# Changing an antibody Fv against a CMP/dCMP-type deaminase

Target, a deaminase domain-containing protein from Actinomycetota: MSTAGRAPQRTDWDRYFLNLARETATRSNCVRRQHGSVIVKNRRIRSTGYNGPPSGHPHCSDGGCPRAQSETPSGWAYDACVAIHAEANAILYSSPEEREGATIYITGVPCFGCAKLIANSGIEEVVAEGETYGDWDRVYNFLLNSQVRVRLL

Starting Fv: VH: EVQLVESGGALVQPGRSLRLSCAASGFTFEDANMHWVRQAPGKGLEWVSGIRVNGRTIGYADSVKGRFTISRDNAKNSLYLQVNSLRAEDTALYYCVKEGIYYDFLEKKEILDVYWGQGTLVTVSS VL: DIVMTQFPLSLPVTPGEPASISCRSSQSLHKRYWGNLLDWYLQKPGQSPQLLIYLASNRASGVPDRFSGSGSGTDFTLKISRVEAEDVGVYYCMQSLNGRTFGQGTRLEIK

Computed backbone of the complex, before any changes:
């Protein structure tokens, strides 16, 4: 009997979809941070998104983002940045039917504004990686109290 | 310390209305899900209504739909229940309930915290 | 509507003995990503209810180890390994899958 029956090592589903979110992030032109997101239902991608300015605005690398041109610490001056977050774009360009009961994978932890979008979107689970920030506990708990599961990998 | 103080309960005739209030303190009110639960004298517990942190997710028990309206005022740390077209079967002690789930990152588990007020008595009698 | 049925409705117990309370729902309480949305409450005489068990099997803060919850789907059990005098009161199960519904209550009394 041969040893040839050993199956190849396969990436688990969470790592697989986070890797796809990371690949999506490579399209971002943000000079501070590149983020990606994918919405998944029944093991199929339903939408993707990366952070970037609204359609028709200058890219961050072209001076279109005031935060990209400042030395403001990460997490500051959110209102000064014109870029739309990866998870917001993924939600925006998805249909309600495709995201109902879905999981959203994000290469960074969502801000409170994006958490509010997620809470009303029909998404039931967030899987994220990346650095947390000072108010993350409140955002995490807001999602839990909105019946959205949250897993950090 | 979490405190929930209900008020507005009274003795009223059938068909009348009341507005129940719950003044909250000792926690960030806007971060909590809130409920009204009632208990008729000598009877069990009955959930009446709930309102989540998003302010839009509202539920009612079938027995009160169309007659009762839950609301919250986060600026005043207050929960309300407008109770209209009262019936004898609405006679109960009405509890304000705070419900919150949080993740304990050190223990890596979800913790459910539930706090009940002392209740306000509504009596509906001819 | 989800109907919650408790057994027994009256439970006299000798101190130091175990006690078991059953709760059955008219439909499964399992929710994807959350598990079983079934909680247990105790209302001691003259007091507001207090949470004992949430999500079928997790003890709430400050609840003694003698209390345990188990079950899944439609059938759930609360067990007290050794009943103490302070355990007297009415026990309620509650579903939180769709709105909230309490069982009828089980009155636990010391013989």
């Amino acid at each position: 009997m041969s040893t040839a029956g050993r199956a190849p090592q396969r990436t688990d589903w969470d790592r697989y979809f986070l890797n796809l979110a990371r690949e999506t992030a490579t399209r971002s032109n943000c000079v501070r941070r590149q983020h990606g997101s994918v919405i998944v239902k029944n093991r199929r991608i339903r939408s993707t998104g990366y952070n970037g300015p609204p359609s028709g605005h200058p890219h961050c690398s072209d001076g279109g983002c005031p935060r990209a041109q400042s030395e403001t610490p990460s997490g500051w001056a959110y209102d000064a940045c014109v870029a739309i977050h990866a998870e917001a774009n993924a939600i925006l360009y998805s249909s309600p039917e495709e995201r109902e009961g879905a999981t959203i994978y994000i290469t960074g932890v969502p801000c409170f504004g994006c958490a509010k979008l997620i809470a009303n979107s029909g998404i039931e689970e967030v899987v994220a990686e990346g650095e947390t920030y000072g108010d993350w506990d409140r955002v995490y708990n807001f999602l839990l109290n909105s019946q959205v599961r949250v897993r950090l990998l | 310390e979490v405190q929930l103080v209900e008020s507005g309960g009274a003795l009223v005739q059938p068909g009348r209305s009341l507005r129940l209030s719950c003044a909250a303190s000792g926690f960030t009110f806007e971060d909590a899900n809130m409920h009204w639960v009632r208990q008729a004298p000598g009877k069990g517990l009955e959930w009446v209504s709930g309102i989540r942190v998003n302010g839009r997710t509202i539920g009612y028990a079938d027995s009160v739909k169309g007659r009762f309206t839950i609301s919250r005022d986060n600026a005043k740390n207050s929960l309300y229940l407008q109770v209209n077209s009262l019936r004898a079967e609405d006679t109960a002690l009405y509890y304000c309930v705070k419900e919150g789930i949080y993740y304990d990152f050190l223990e890596k588990k979800e913790i459910l915290d539930v706090y009940w007020g002392q209740g306000t008595l509504v009596t509906v009698s001819s | 509507d989800i109907v919650m049925t408790q057994f027994p409705l009256s439970l006299p117990v000798t101190p130091g003995e175990p006690a078991s309370i059953s709760c059955r729902s008219s439909q499964s309480l399992h929710k994807r990503y959350w598990g079983n949305l079934l909680d247990w409450y105790l209302q001691k005489p003259g007091q507001s209810p207090q949470l004992l068990i949430y999500l079928a099997s997790n003890r709430a803060s400050g609840v003694p180890d003698r209390f345990s919850g188990s079950g899944s789907g439609t059938d759930f059990t609360l067990k007290i390994s050794r009943v103490e005098a302070e355990d007297v009161g009415v026990y309620y199960c509650m579903q939180s899958l769709n709105g909230r519904t309490f069982g009828q209550g089980t009155r636990l009394e010391i013989k």

The site is a helical stretch from Asp137 to Asn145, with nearby Glu124, Glu125, Gln147 and Arg149. Numbering is sequential along each chain; antibody residues carry VH or VL, and all others are the target's. Structures and binding effects all come from a model, not from experiment. Each mutant is made from, and compared with, the baseline, the best design so far.

## VH G100N/Y102T, VL R32K

Problem: VH Gly100 grazes Asn145, VH Tyr102 rests on Asn141, and VL Arg32 pairs with Glu124 and hydrogen-bonds to Gly101's backbone. What do these changes do?

Solution: Predicted affinity is higher, and this becomes the baseline. VH Asn100 and Thr102 contact the same partners, while VL Lys32 lets go. VH Arg52 gains a hydrogen bond to Asn145's backbone, which may help, but no single change can be credited.

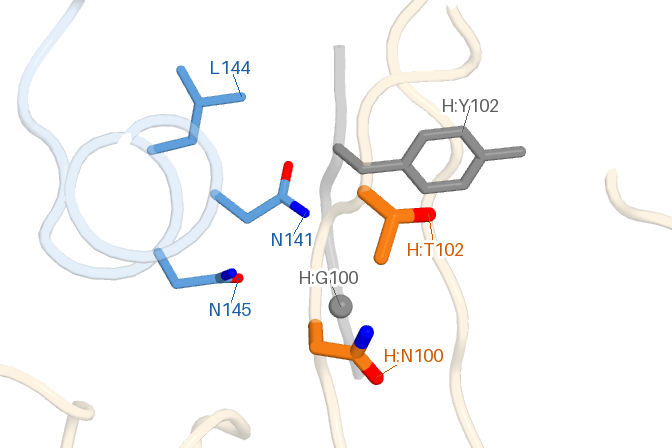
VH G100N/Y102T beside Asn141, Leu144 and Asn145, with old side chains gray, new ones orange and target residues blue. Each close-up shows one of several predicted models, with close polar atoms joined by dashes; the text counts only contacts that most of the models share.

## VH I101L/E110I

Problem: VH Ile101's backbone hydrogen-bonds to Asn145; VH Glu110 touches Leu144 and salt-bridges Arg149. How do leucine and isoleucine compare?

Solution: The modelled interaction gets stronger, and both changes are kept. VH Leu101 retains the bond and covers Leu144 and Asn145, while VH Ile110 lies against Leu144 and Arg149. Burying the nonpolar Leu144 plausibly outweighs the lost salt bridge.

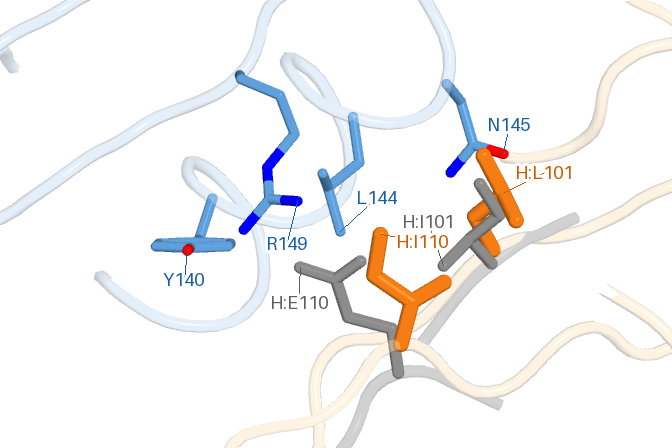
VH I101L/E110I with Tyr140, Leu144, Asn145 and Arg149.

## VH R52S/Y103D/I110T

Problem: VH Arg52 hydrogen-bonds to Asn145 and Gln147. VH Tyr103 leans on Tyr140, its backbone bonded to Asn141, and VH Ile110 covers Leu144 and Arg149. What follows from smaller, polar replacements?

Solution: The predicted loss is large, with no reliable binding pose. Shrinking three contacting side chains together probably removes too much.

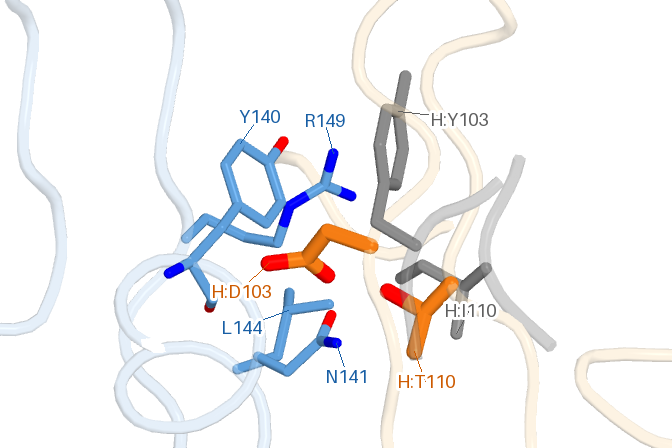
VH Y103D/I110T overlaid on the baseline's pose, with Tyr140, Asn141, Leu144 and Arg149.

## VH T102R, VL K31M

Problem: VH Thr102 sits against Asn141, and VL Lys31 brushes Gln147. What happens with arginine and methionine?

Solution: Predicted affinity is lower. VL Met31 settles on Gln147, but VH Arg102 only skims Asn141 and Leu144. VH Arg52, Val53 and Leu101 all lose contacts with Asn145, a likely cost.

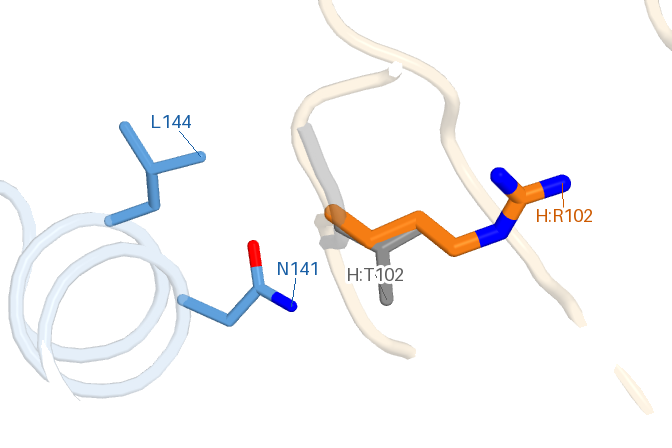
VH T102R near Asn141 and Leu144.

## VH N54W/L101R

Problem: VH Asn54 lightly contacts Ala119, Asn120 and Ser146, while VH Leu101 covers Leu144 and Asn145. How do larger residues fare?

Solution: The predicted effect is negative. VH Trp54 reaches Phe142, and VH Arg101 keeps the backbone bond but no longer nestles against Asn145. A charge may suit Leu144's surroundings poorly, though either change could be responsible.

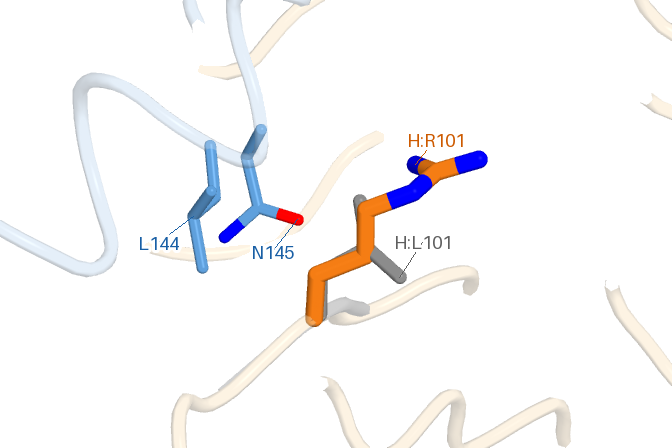
VH L101R beside Leu144 and Asn145.

## VH R52K/T102I

Problem: VH Arg52 hydrogen-bonds to Asn145 and Gln147, and VH Thr102 touches Asn141. Do lysine and isoleucine alter binding?

Solution: The mutant is predicted to be neutral, so the baseline stays. Both new side chains make only glancing contact, but VH Asn100 gains a hydrogen bond to Asn145, perhaps compensating.

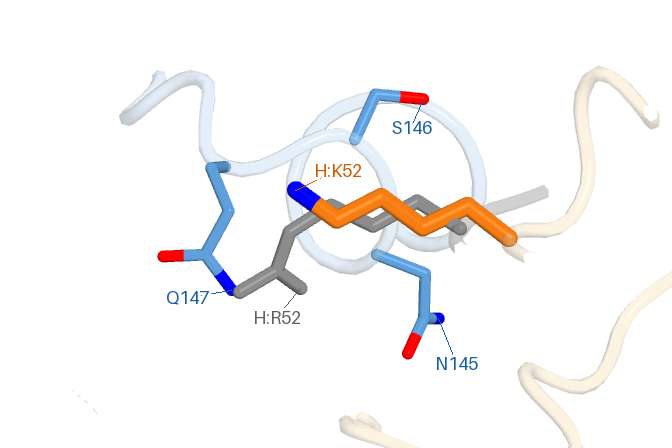
VH R52K with Asn145, Ser146 and Gln147.

## VH L101I/T102W

Problem: VH Leu101 lies on Leu144 and Asn145, and VH Thr102 on Asn141. What comes of isoleucine and tryptophan here?

Solution: Predicted affinity is far lower, and the model cannot place the Fv with confidence. Earlier designs accommodate VH Ile101, so suspicion falls on the bulky tryptophan or the combination. Size alone is an incomplete explanation, since tyrosine fits there at the start.

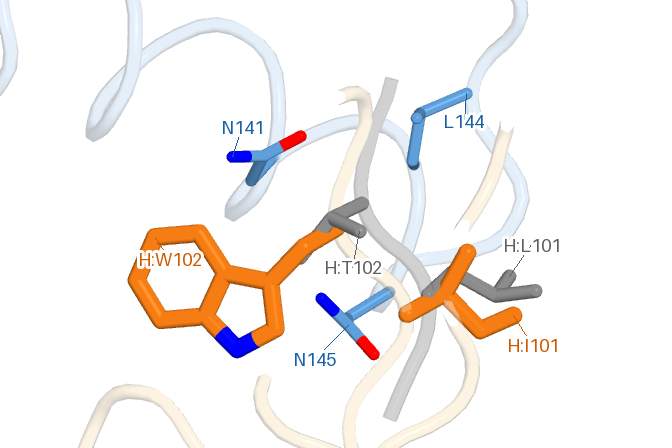
VH L101I/T102W with Asn141, Leu144 and Asn145.

## VH N100Q/Y103L/F105Y

Problem: VH Asn100 grazes Asn145, VH Tyr103 contacts Tyr140 and Asn141, and VH Phe105 spans Trp136, Asp137 and Tyr140. What is the effect of changing all three?

Solution: The modelled interaction gets weaker. VH Gln100 and Leu103 preserve the old contacts. VH Tyr105 hydrogen-bonds to Asp137 but leaves Trp136 and Tyr140, and VH Arg52 loses its bond to Asn145. Reduced aromatic packing may contribute.

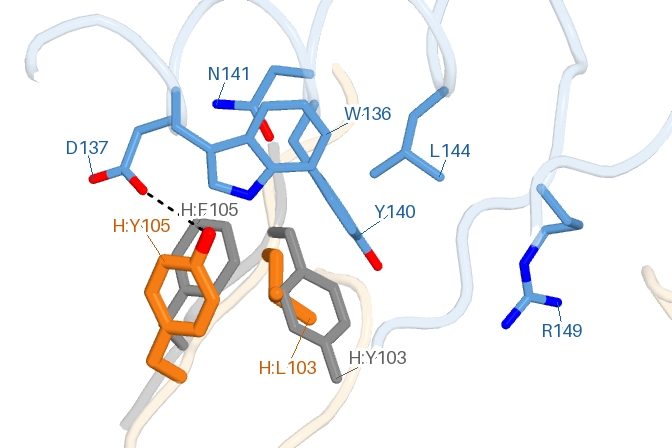
VH Y103L/F105Y with Trp136, Asp137, Tyr140 and Asn141.

## VH I110R, VL Y33R

Problem: VH Ile110 touches Leu144 and Arg149. VL Tyr33 rests on Glu125 and Arg149, hydrogen-bonding to the latter through its backbone. How do two arginines behave?

Solution: They bring a large predicted loss. VH Arg110 retains only Leu144. VL Arg33 salt-bridges Glu125, but loses the backbone bond and puts positive charge beside Arg149, where repulsion probably hurts.

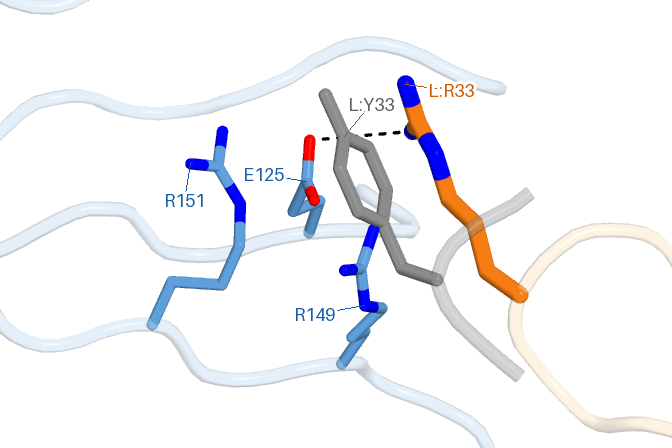
VL Y33R among Glu125, Arg149 and Arg151.

## VL K32E/Y33L/R100Y

Problem: VL Tyr33 contacts Glu125 and Arg149; VL Lys32 and Arg100 have no lasting partners. What does this trio of changes do?

Solution: Predicted affinity is essentially unchanged, and the baseline stays. VL Leu33 reproduces the packing and backbone bond, suggesting that the ring is dispensable. The other two positions remain unengaged.

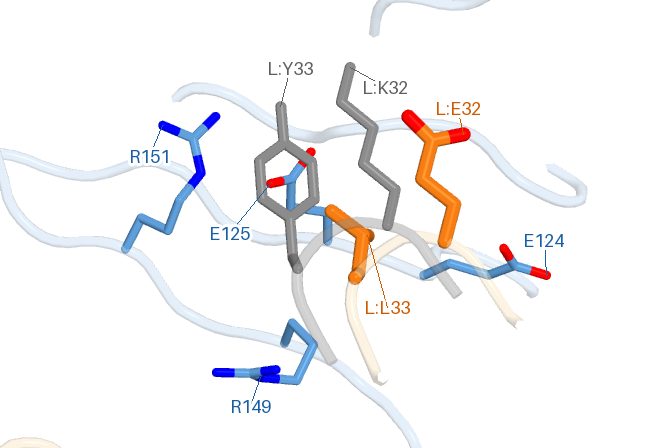
VL K32E/Y33L with Glu124, Glu125, Arg149 and Arg151.

## VH D31G/Y103V

Problem: VH Asp31 salt-bridges Arg138, and VH Tyr103 contacts Tyr140 and Asn141. What happens with glycine and valine?

Solution: The mutant is predicted to be strongly deleterious and has no dependable pose. Glycine cannot pair with Arg138, and valine may be too short to cover Tyr140; their effects cannot be separated.

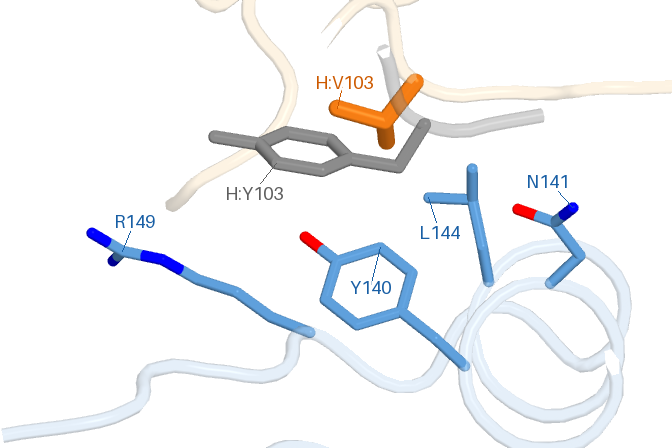
VH Y103V with Tyr140, Asn141, Leu144 and Arg149.

## VH L101I, VL Y33G

Problem: VH Leu101 covers Leu144 and Asn145, while VL Tyr33 lies over Glu125 and Arg149. How do isoleucine and glycine perform?

Solution: The result is a predicted loss. VH Ile101 keeps leucine's contacts, but VL Gly33 retains only the backbone bond, and VH Ile110 slips off Leu144 and Arg149. The missing VL side chain is the likelier cause.

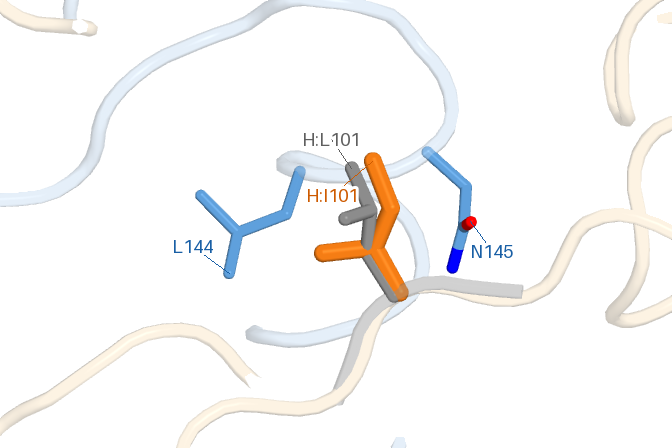
VH L101I beside Leu144 and Asn145.

## VH G55L, VL Y33L

Problem: VH Gly55 has no stable target contact, and VL Tyr33 touches Glu125 and Arg149. What does leucine at both positions do?

Solution: The pair is predicted to be beneficial and becomes the baseline. VL Leu33 keeps tyrosine's contacts and adds Glu124. VH Leu55 stays clear of the target, yet VH Asn54 and Arg56 now engage Asn120, while VH Arg52 loses its Gln147 hydrogen bond. Since VL Y33L also appears in a neutral mutant, reshaping of the VH loop is a plausible, unproven cause.

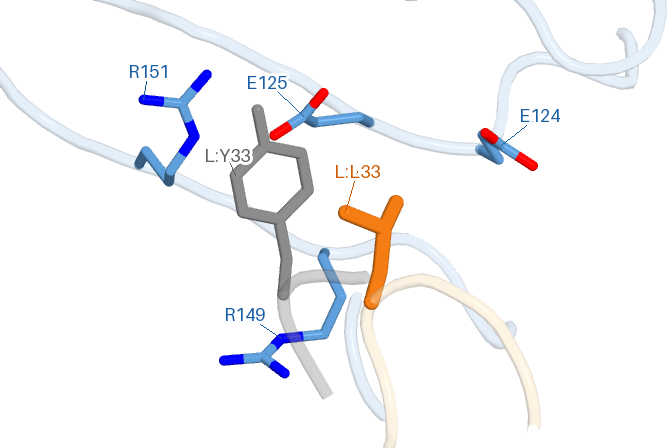
VL Y33L with Glu124, Glu125, Arg149 and Arg151.

## VH D113T, VL N58D

Problem: Neither VH Asp113 nor VL Asn58 steadily touches the target. Does altering their charges matter?

Solution: The predicted effect is negligible, so neither change is kept. Both replacements remain outside the interface, which probably explains it.

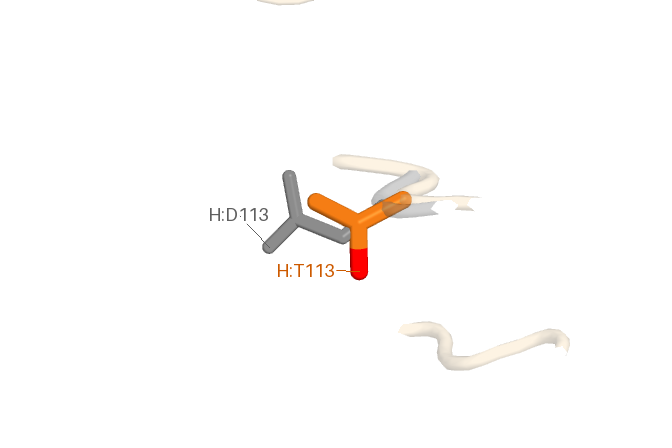
VH D113T, with no target residue near enough to draw.

## VH R56K, VL R100Y

Problem: VH Arg56 lies against Asn120, and VL Arg100 has no steady partner. What do lysine and tyrosine bring?

Solution: The modelled interaction is about as strong, and the baseline stands. VH Lys56, also long and positive, keeps the contact; VL Tyr100 makes none.

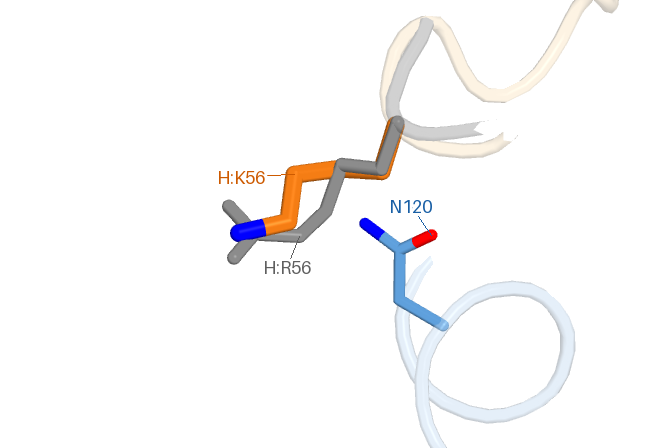
VH R56K next to Asn120.

## VH D113T, VL N98K

Problem: VH Asp113 and VL Asn98 both lack persistent target contacts. What about threonine and lysine?

Solution: These changes are predicted to be neutral and are dropped. Neither engages the target, and renewed contact between VH Ile110 and Arg149 makes no evident difference.

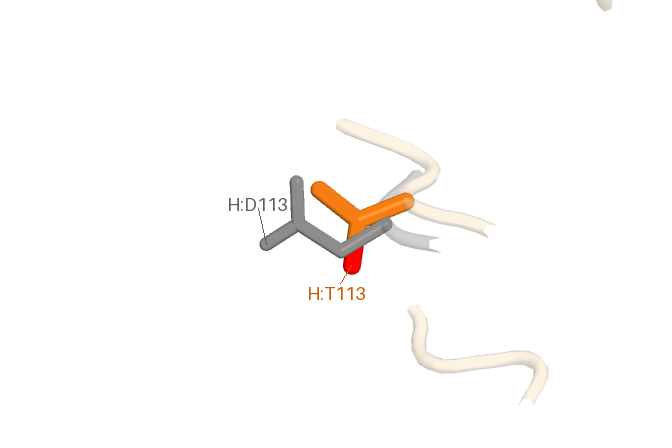
VH D113T, shown without target residues because none is close.

## What the predictions favor

The best design carries VH G55L/G100N/I101L/Y102T/E110I and VL R32K/Y33L. Its modelled interface is confident, and its predicted affinity is far higher than at the start.

Final Fv: VH: EVQLVESGGALVQPGRSLRLSCAASGFTFEDANMHWVRQAPGKGLEWVSGIRVNLRTIGYADSVKGRFTISRDNAKNSLYLQVNSLRAEDTALYYCVKENLTYDFLEKKIILDVYWGQGTLVTVSS VL: DIVMTQFPLSLPVTPGEPASISCRSSQSLHKKLWGNLLDWYLQKPGQSPQLLIYLASNRASGVPDRFSGSGSGTDFTLKISRVEAEDVGVYYCMQSLNGRTFGQGTRLEIK

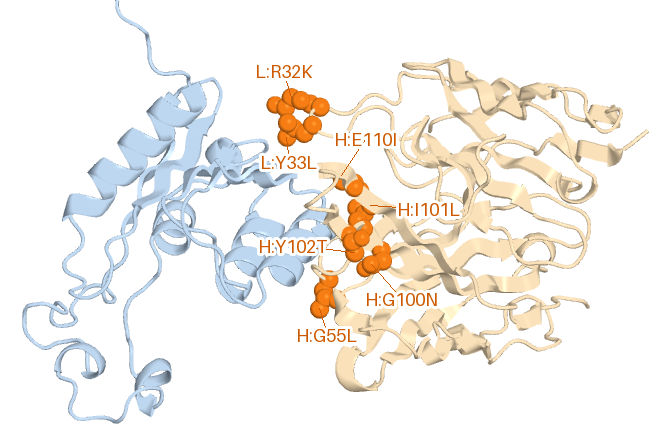
The whole final complex, target pale blue and Fv pale orange, with side chains that differ from the start as orange spheres.

The predictions favor nonpolar cover for Leu144 from VH Leu101, VH Ile110 and VL Trp34, and aromatic cover for Tyr140 from VH Tyr103 and Phe105. Compact VH Thr102 suits Asn141. Backbone hydrogen bonds link VH Leu101 to Asn145, VH Tyr103 to Asn141 and VL Leu33 to Arg149; that last position appears to want an uncharged side chain large enough to pack.

Around this core, acidic VH Glu30 and Asp31 pair with Arg138, and VL Lys32 pairs with Glu124 in the final model. Polar VH Asn33 and Arg52 bond to Asn145's backbone, and VH Asn54 to Ala119 and Asn120.

Because changes come in groups, the cautions are inferences. The predictions disfavor positive charge near Arg149 or Leu144, arginine or tryptophan at VH 102, short side chains at VH 103, and glycine at VH 31 or VL 33.